Designing a minibinder for a bacterial DUF2283 protein

How can a small protein grip a surface where nonpolar side chains lie among acidic and basic ones? Covering nonpolar groups is generally favorable, but taking water away from a charge is costly unless a partner replaces it. The strands and loops of this bacterial DUF2283 domain-containing protein pose that problem.

Target sequence: MKFTYDPEADAAYFRLSKTRPQAAVEVREGVILHVTEHDKIVGIEILDAKSRLPIPALMKSPVADGAHSH

Starting 91-residue minibinder: SEEAEEVRREAEEKLGKEGVYIKDVFSEPEAEEVFVEAYAEGYELGKKKPMGGYALGRKVRKRLSEAVPSLSKETLDQAQEVARIALSLMQ

Folding the sequences together gives this model.
């Protein structure tokens, strides 16, 4: 799993699989599931993310972009 | 830039197959150029860091509204959606 945050868009993305998404479905305002043809969830996109998620804690996590265990 | 022009050509090709044209969104050439540069920057960033199409659309919309304040809400809504569609076709 890989996490990224874009401060310009205030959007977070959780990549759950390396499989390329086939569709994106907004299930609630600002909550988007990226899915395959078989409803497998491969990504989650969250808008207005600073108000919804613990962004500082997520950015310190091993799953954050550029945060790799060495 | 050469990278941005290459991205523009691919986006125009992919969108055109869906009957969508960037030039039809804007009446002013300067707005189209701002769109292309903002889209290309986000597309290239998305190669390095996972980015969803809704996030890219918001970035493009913000850049347009800042660079071309005269753009209507309707034009910005269309530009935001076109950017989202283009990314989905190019990923």
């Amino acid at each position: 799993m890989k996490f990224t945050y874009d401060p310009e868009a205030d959007a977070a993305y959780f990549r759950l699989s390396k499989t390329r998404p086939q569709a994106a479905v907004e299930v609630r305002e600002g909550v988007i599931l990226h899915v395959t043809e078989h409803d497998k969830i491969v990504g989650i996109e969250i808008l207005d993310a600073k108000s919804r998620l613990p962004i500082p804690a997520l950015m310190k996590s091993p799953v954050a972009d550029g945060a790799h265990s060495h | 830039s050469e990278e941005a022009e290459e991205v523009r050509r691919e986006a125009e090709e992919k969108l055109g197959k869906e009957g969508v044209y960037i030039k039809d969104v804007f009446s002013e050439p300067e707005a189209e150029e701002v769109f292309v540069e903002a889209y290309a920057e986000g597309y290239e960033l998305g190669k390095k860091k996972p980015m969803g199409g809704y996030a890219l659309g918001r970035k493009v919309r913000k850049r347009l509204s800042e660079a071309v304040p005269s753009l209507s809400k309707e034009t910005l809504d269309q530009a935001q959606e076109v950017a989202r569609i283009a990314l989905s076709l190019m990923q």

All structures and binding outcomes here are computed predictions, not measurements. Each mutant is made from and compared with the current lead, the best binder so far, which at first is the starting design.

Problem: Binder loop residue P50 rests on target T4, Y13 and R15, with a backbone hydrogen bond to T4. In helix 3, binder R58 touches target L47, hydrogen-bonds to the A9 backbone and forms a salt bridge with D48. What do P50D and R58T do together?

Solution: They are predicted to impair binding severely, and no reliable complex emerges. Aspartate may be costly to bury, and threonine is probably too short to replace arginine, but their effects cannot be separated.

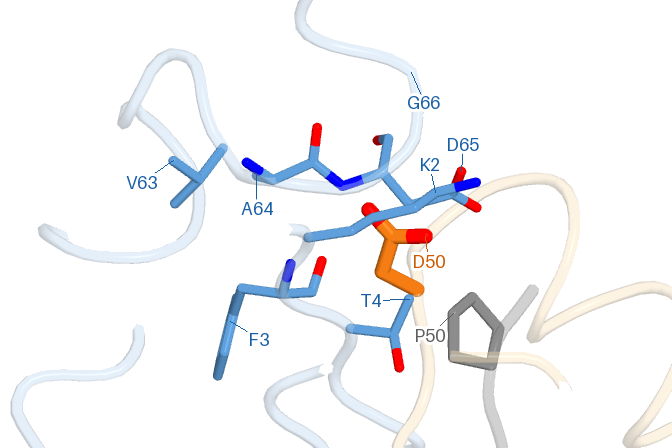
P50D is overlaid on the earlier pose near target K2, T4 and D65, with the old side chain gray, the new one orange and target residues blue. Each close-up shows one of several predicted models, with close polar atoms joined by dashes; the text goes by what most predictions agree on, which may be fewer bonds.

Problem: Binder K49 grazes target T4 and D65, while binder R58 and R63 pair with target D48 and E8, respectively. How does K49M with R58Y and R63L fare?

Solution: A large impairment of binding is predicted, with the binder's placement uncertain. Losing positive charge opposite the target's acidic loops is a plausible cause.

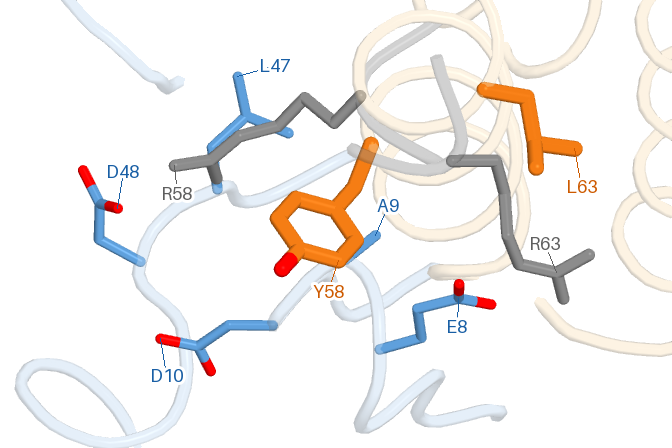
R58Y and R63L are overlaid on the earlier pose near target E8, L47 and D48.

Problem: Binder G53, in helix 3, only brushes target E45. What follows from G53Y?

Solution: This substitution is predicted to improve binding greatly, and the mutant becomes the current lead. Y53 lies against target A24 and H34 and makes a backbone hydrogen bond to E45. The ring probably covers surface that glycine leaves bare, which may also steady the backbone.

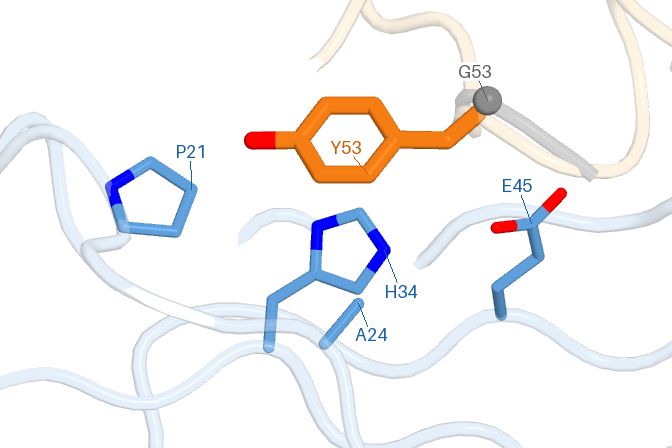
G53Y is shown with target P21, A24, H34 and E45.

Problem: Binder G42, in helix 2, has no lasting target contact. Binder P50 now touches target K2, T4, Y13 and R15, and its loop neighbor G52 skims target Y13, H34 and E45. What happens with G42L, P50F and G52S?

Solution: The combination is predicted to impair binding heavily. The binder shifts, with F50 meeting target P21, H34, V42 and G43, S52 hydrogen-bonding to target E45, and K59 reaching target A9. Binder Y53 loses its contacts, which likely outweighs these gains.

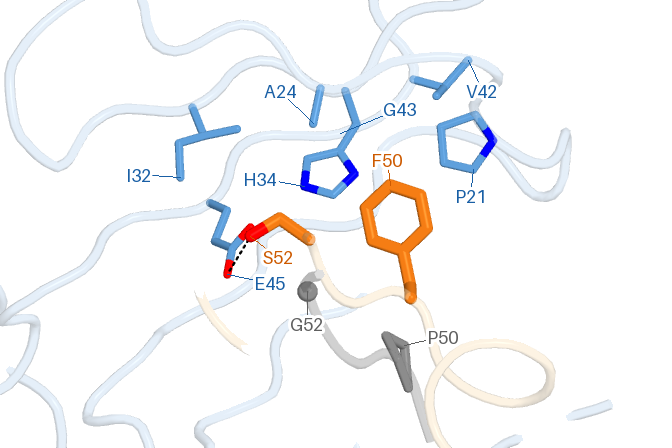
P50F and G52S appear with target P21, H34, V42, G43 and E45.

Problem: Binder P50 sits against target K2, T4, Y13 and R15. What does P50F do alone?

Solution: It is predicted to impair binding sharply. F50 keeps target Y13 and R15 but loses K2 and T4, including the backbone hydrogen bond, suggesting that the ring draws the loop off that strand.

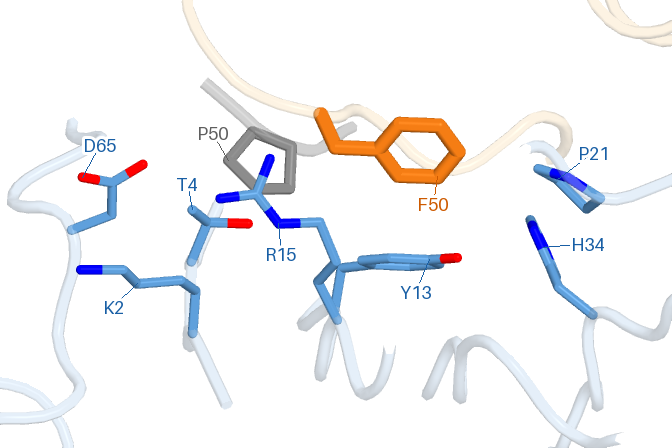
P50F is shown among target K2, T4, Y13 and R15.

Problem: Binder K49 and P50 both lean on target T4, and binder G52 lies lightly against target Y13, H34 and E45. What comes of K49E, P50F and G52S?

Solution: Predicted binding is greatly impaired, and the mutant has no dependable docking position. P50F is already harmful in this background, so the share of the other substitutions is unclear.

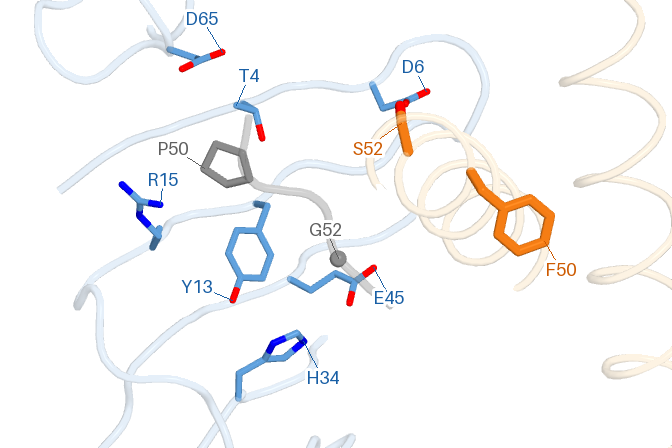
P50F and G52S are superimposed on the earlier pose beside target T4, Y13, H34 and E45.

Problem: Binder Y54 covers target I32, E45 and L47, with a backbone hydrogen bond to E45, while binder P50 contacts target K2, T4, Y13 and R15. How do P50K and Y54A perform?

Solution: The pair is predicted to impair binding strongly, leaving the arrangement uncertain. Lysine may be repelled by target K2 and R15, and alanine probably leaves the nonpolar patch uncovered.

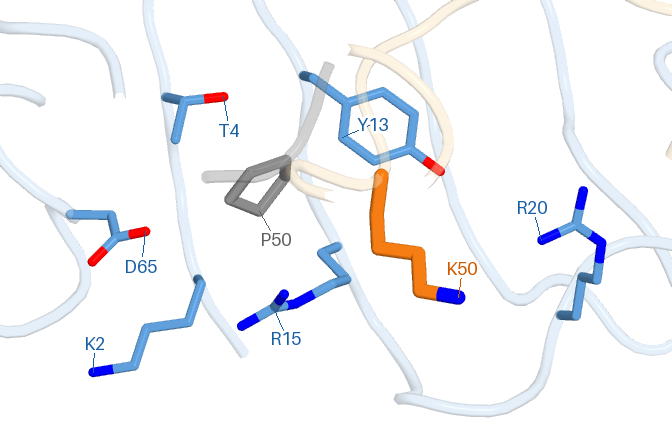
P50K appears beside target K2, T4, Y13 and R15.

Problem: Binder A4 and G46, in helices 1 and 2, make no persistent target contact, whereas P50 meets target K2, T4, Y13 and R15. What is the effect of A4V, G46S and P50F?

Solution: Together they are predicted to improve binding, and all three enter the current lead. F50 touches target Y13, R15 and P21, while V4 and S46 stay off the interface. Since P50F alone is harmful, one or both companions evidently change its context, perhaps through the binder's own fold. The contacts do not explain the reversal.

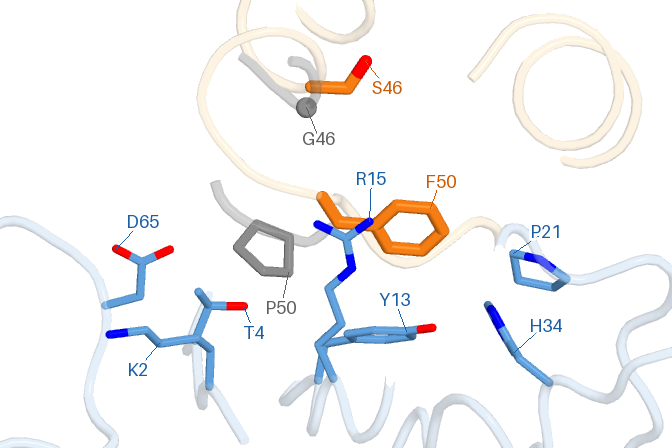
P50F and G46S are shown with target Y13, R15 and P21.

Problem: Binder R58 pairs with target D48, binder K59 forms salt bridges with target D6 and E8, and binder S88 has a backbone hydrogen bond to target R20. What about R58E, K59Q and S88A?

Solution: These are predicted to impair binding severely, and no trustworthy complex results. Reversing one positive charge and removing another likely turns attraction to the acidic loops into repulsion.

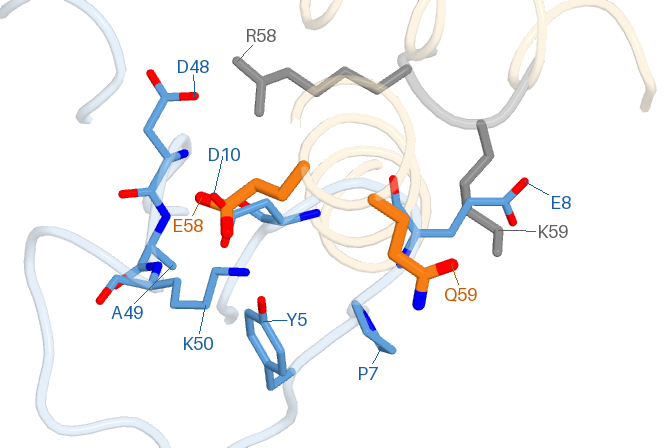
K59Q and R58E are overlaid on the earlier pose near target E8, D10 and D48.

Problem: Binder Y53 lies on target A24 and H34, and binder Y54 on target I32, E45 and L47. How does Y53W with Y54V compare?

Solution: A large impairment of binding is predicted. Yet W53 adds target P21 and A23, and V54 keeps the tyrosine's partners, so the contacts offer no clear explanation. Valine may fill the space less well or suit the helix poorly.

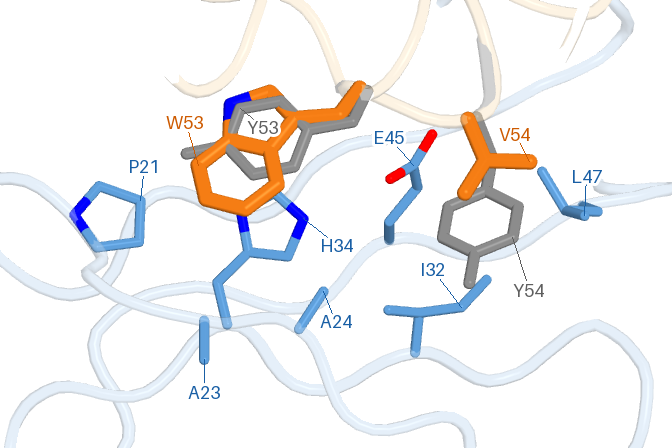
Y53W and Y54V appear with target A24, I32, H34, E45 and L47.

Problem: In the binder's tail, L89 grazes target R20 and M90 has no regular target partner. What do L89Q and M90Q bring?

Solution: They are predicted to impair binding greatly. Neither glutamine holds the target, although binder F50 gains a backbone hydrogen bond to target T4. These small changes do not account for so large a loss.

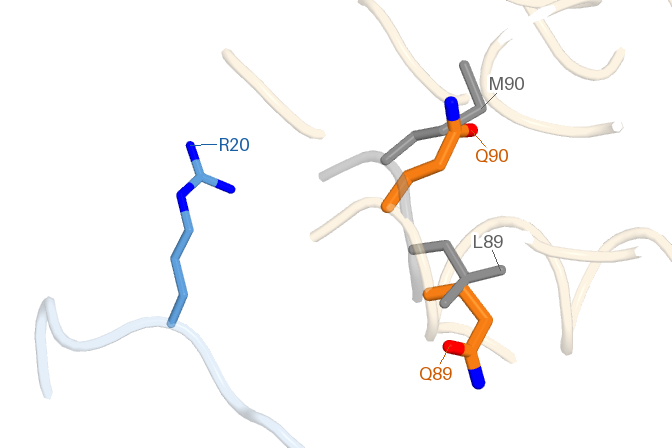
L89Q and M90Q are shown with target R20.

Problem: Binder F50 touches target Y13, R15 and P21, while binder L89 just reaches target R20. What results from F50M and L89P?

Solution: This mutant is predicted to improve binding and becomes the current lead. In a shifted pose, M50 contacts target K2, F3, T4, R15 and D65, with a backbone hydrogen bond to T4, and P89 settles on target P21, Q22 and A23. Binder M51 gains target D6 and binder Y53 gains target P21, while binder K59 loses its packing against target E8 but keeps the salt bridge. Flexible methionine may follow the strand better and proline may steady the tail, though neither can be credited alone.

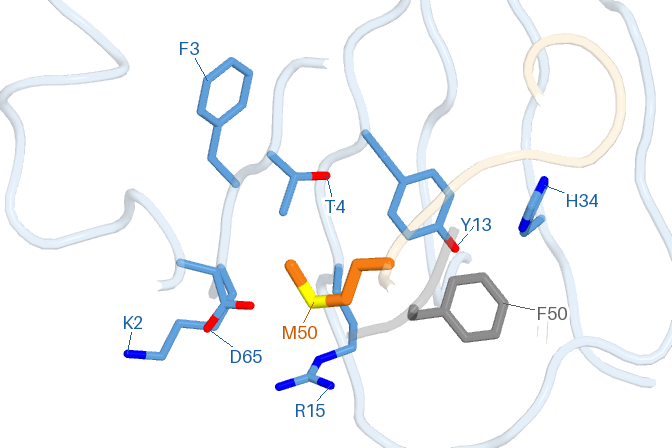
F50M is shown among target K2, F3, T4, R15 and D65.

Problem: Binder G52 still makes only glancing contact with target Y13, H34 and E45. What does G52S do by itself?

Solution: It is predicted to impair binding drastically, with no reliable placement of the binder. This position may have little room for a side chain, or need a backbone shape that glycine adopts most easily.

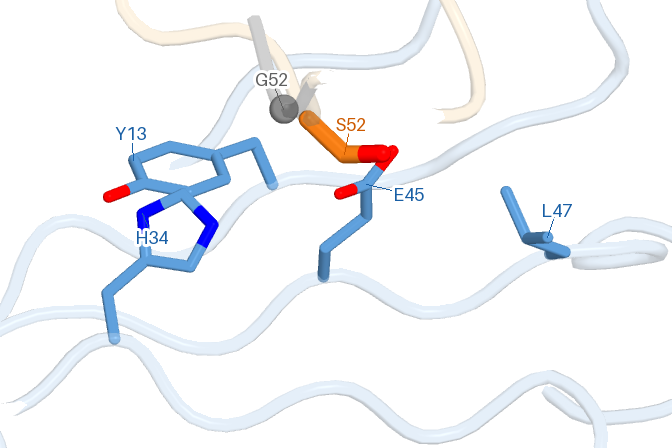
G52S is superimposed on the earlier pose near target Y13, H34 and E45.

Problem: Binder M50 lies along target K2 to T4, binder R58 engages target A9, L47 and D48, and binder P89 rests on target P21 to A23. How do M50D, R58W and P89Q fare?

Solution: Modelled binding is heavily impaired. D50 forms salt bridges with target K2 and R15, but W58 lies on target E8 and A9 without pairing with D48. Q89 only brushes target Q22, and binder K59 loses its packing on target D6. The new charge pairs apparently cannot repay these losses.

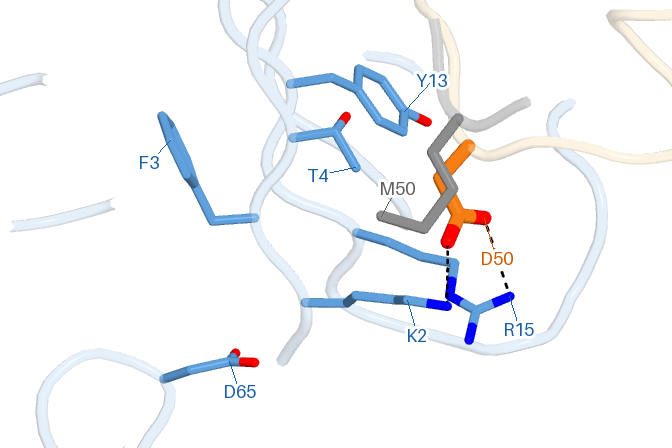
M50D appears with target K2, T4, Y13 and R15.

Problem: Binder G52 skims target Y13, H34 and E45, binder Y53 covers target P21, A24 and H34, and binder K59 pairs with target D6 and E8. What follows from G52R, Y53I and K59Y?

Solution: The set is predicted to impair binding strongly, and no convincing complex forms. Crowding at position 52, loss of the ring at 53 and loss of charge at 59 could each contribute.

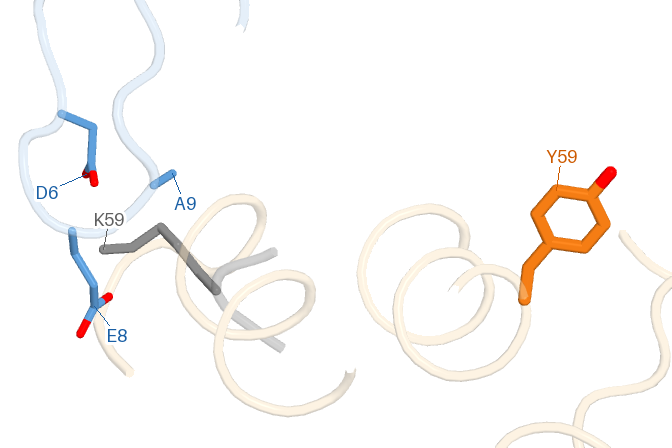
K59Y is overlaid on the earlier pose beside target D6, E8 and A9.

Problem: Binder A55, in helix 3, makes a backbone hydrogen bond to target E45. What is the effect of A55L?

Solution: This substitution is predicted to impair binding greatly. L55 keeps the bond and adds contact with target D6, A9 and A11, but binder M50 loses its packing on target F3 and T4. The larger side chain probably acts as a wedge.

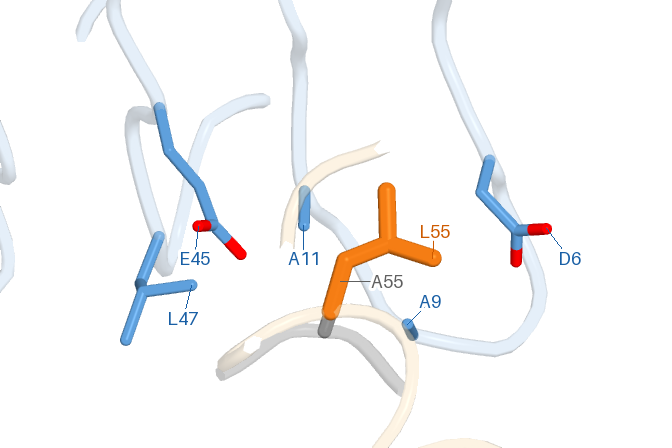
A55L is shown with target D6, A9, A11 and E45.

The best design overall carries A4V, G46S, P50M, G53Y and L89P. It is predicted to bind far better than the starting design, with a confidently modelled interface.

Final sequence: SEEVEEVRREAEEKLGKEGVYIKDVFSEPEAEEVFVEAYAEGYELSKKKMMGYYALGRKVRKRLSEAVPSLSKETLDQAQEVARIALSPMQ

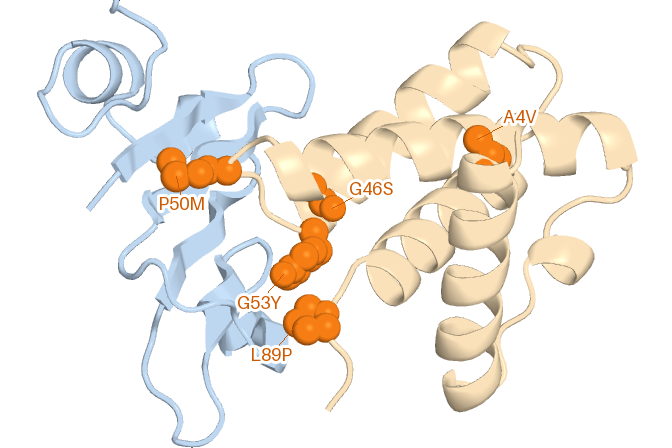
The final complex shows the target in pale blue and the binder in pale orange, with side chains that differ from the start as orange spheres.

What, then, does this target want from a binder? The predictions favor a helix whose backbone at positions 53 to 55 hydrogen-bonds to target E45, with binder Y53 covering target P21, A24 and H34 and binder Y54 covering target E26, I32 and L47. Y53 has the clearest support, because its gain comes from a lone substitution. Further along, they favor long, positive side chains, with binder R58 facing target D48 and binder K59 facing target D6 and E8. They also favor methionine at binder position 50, along the target strand around T4, together with proline at 89, against target P21 to A23. The evidence for these choices, and for Y54, comes from combined substitutions.

The predictions argue against enlarging binder G52 or A55, removing the positive charges opposite the acidic loops, or placing glutamines at 89 and 90. Charged residues at 50 appear only in mutants predicted to bind much worse, and phenylalanine there depends on its background. An added contact is favored only when the rest of the interface can accommodate it.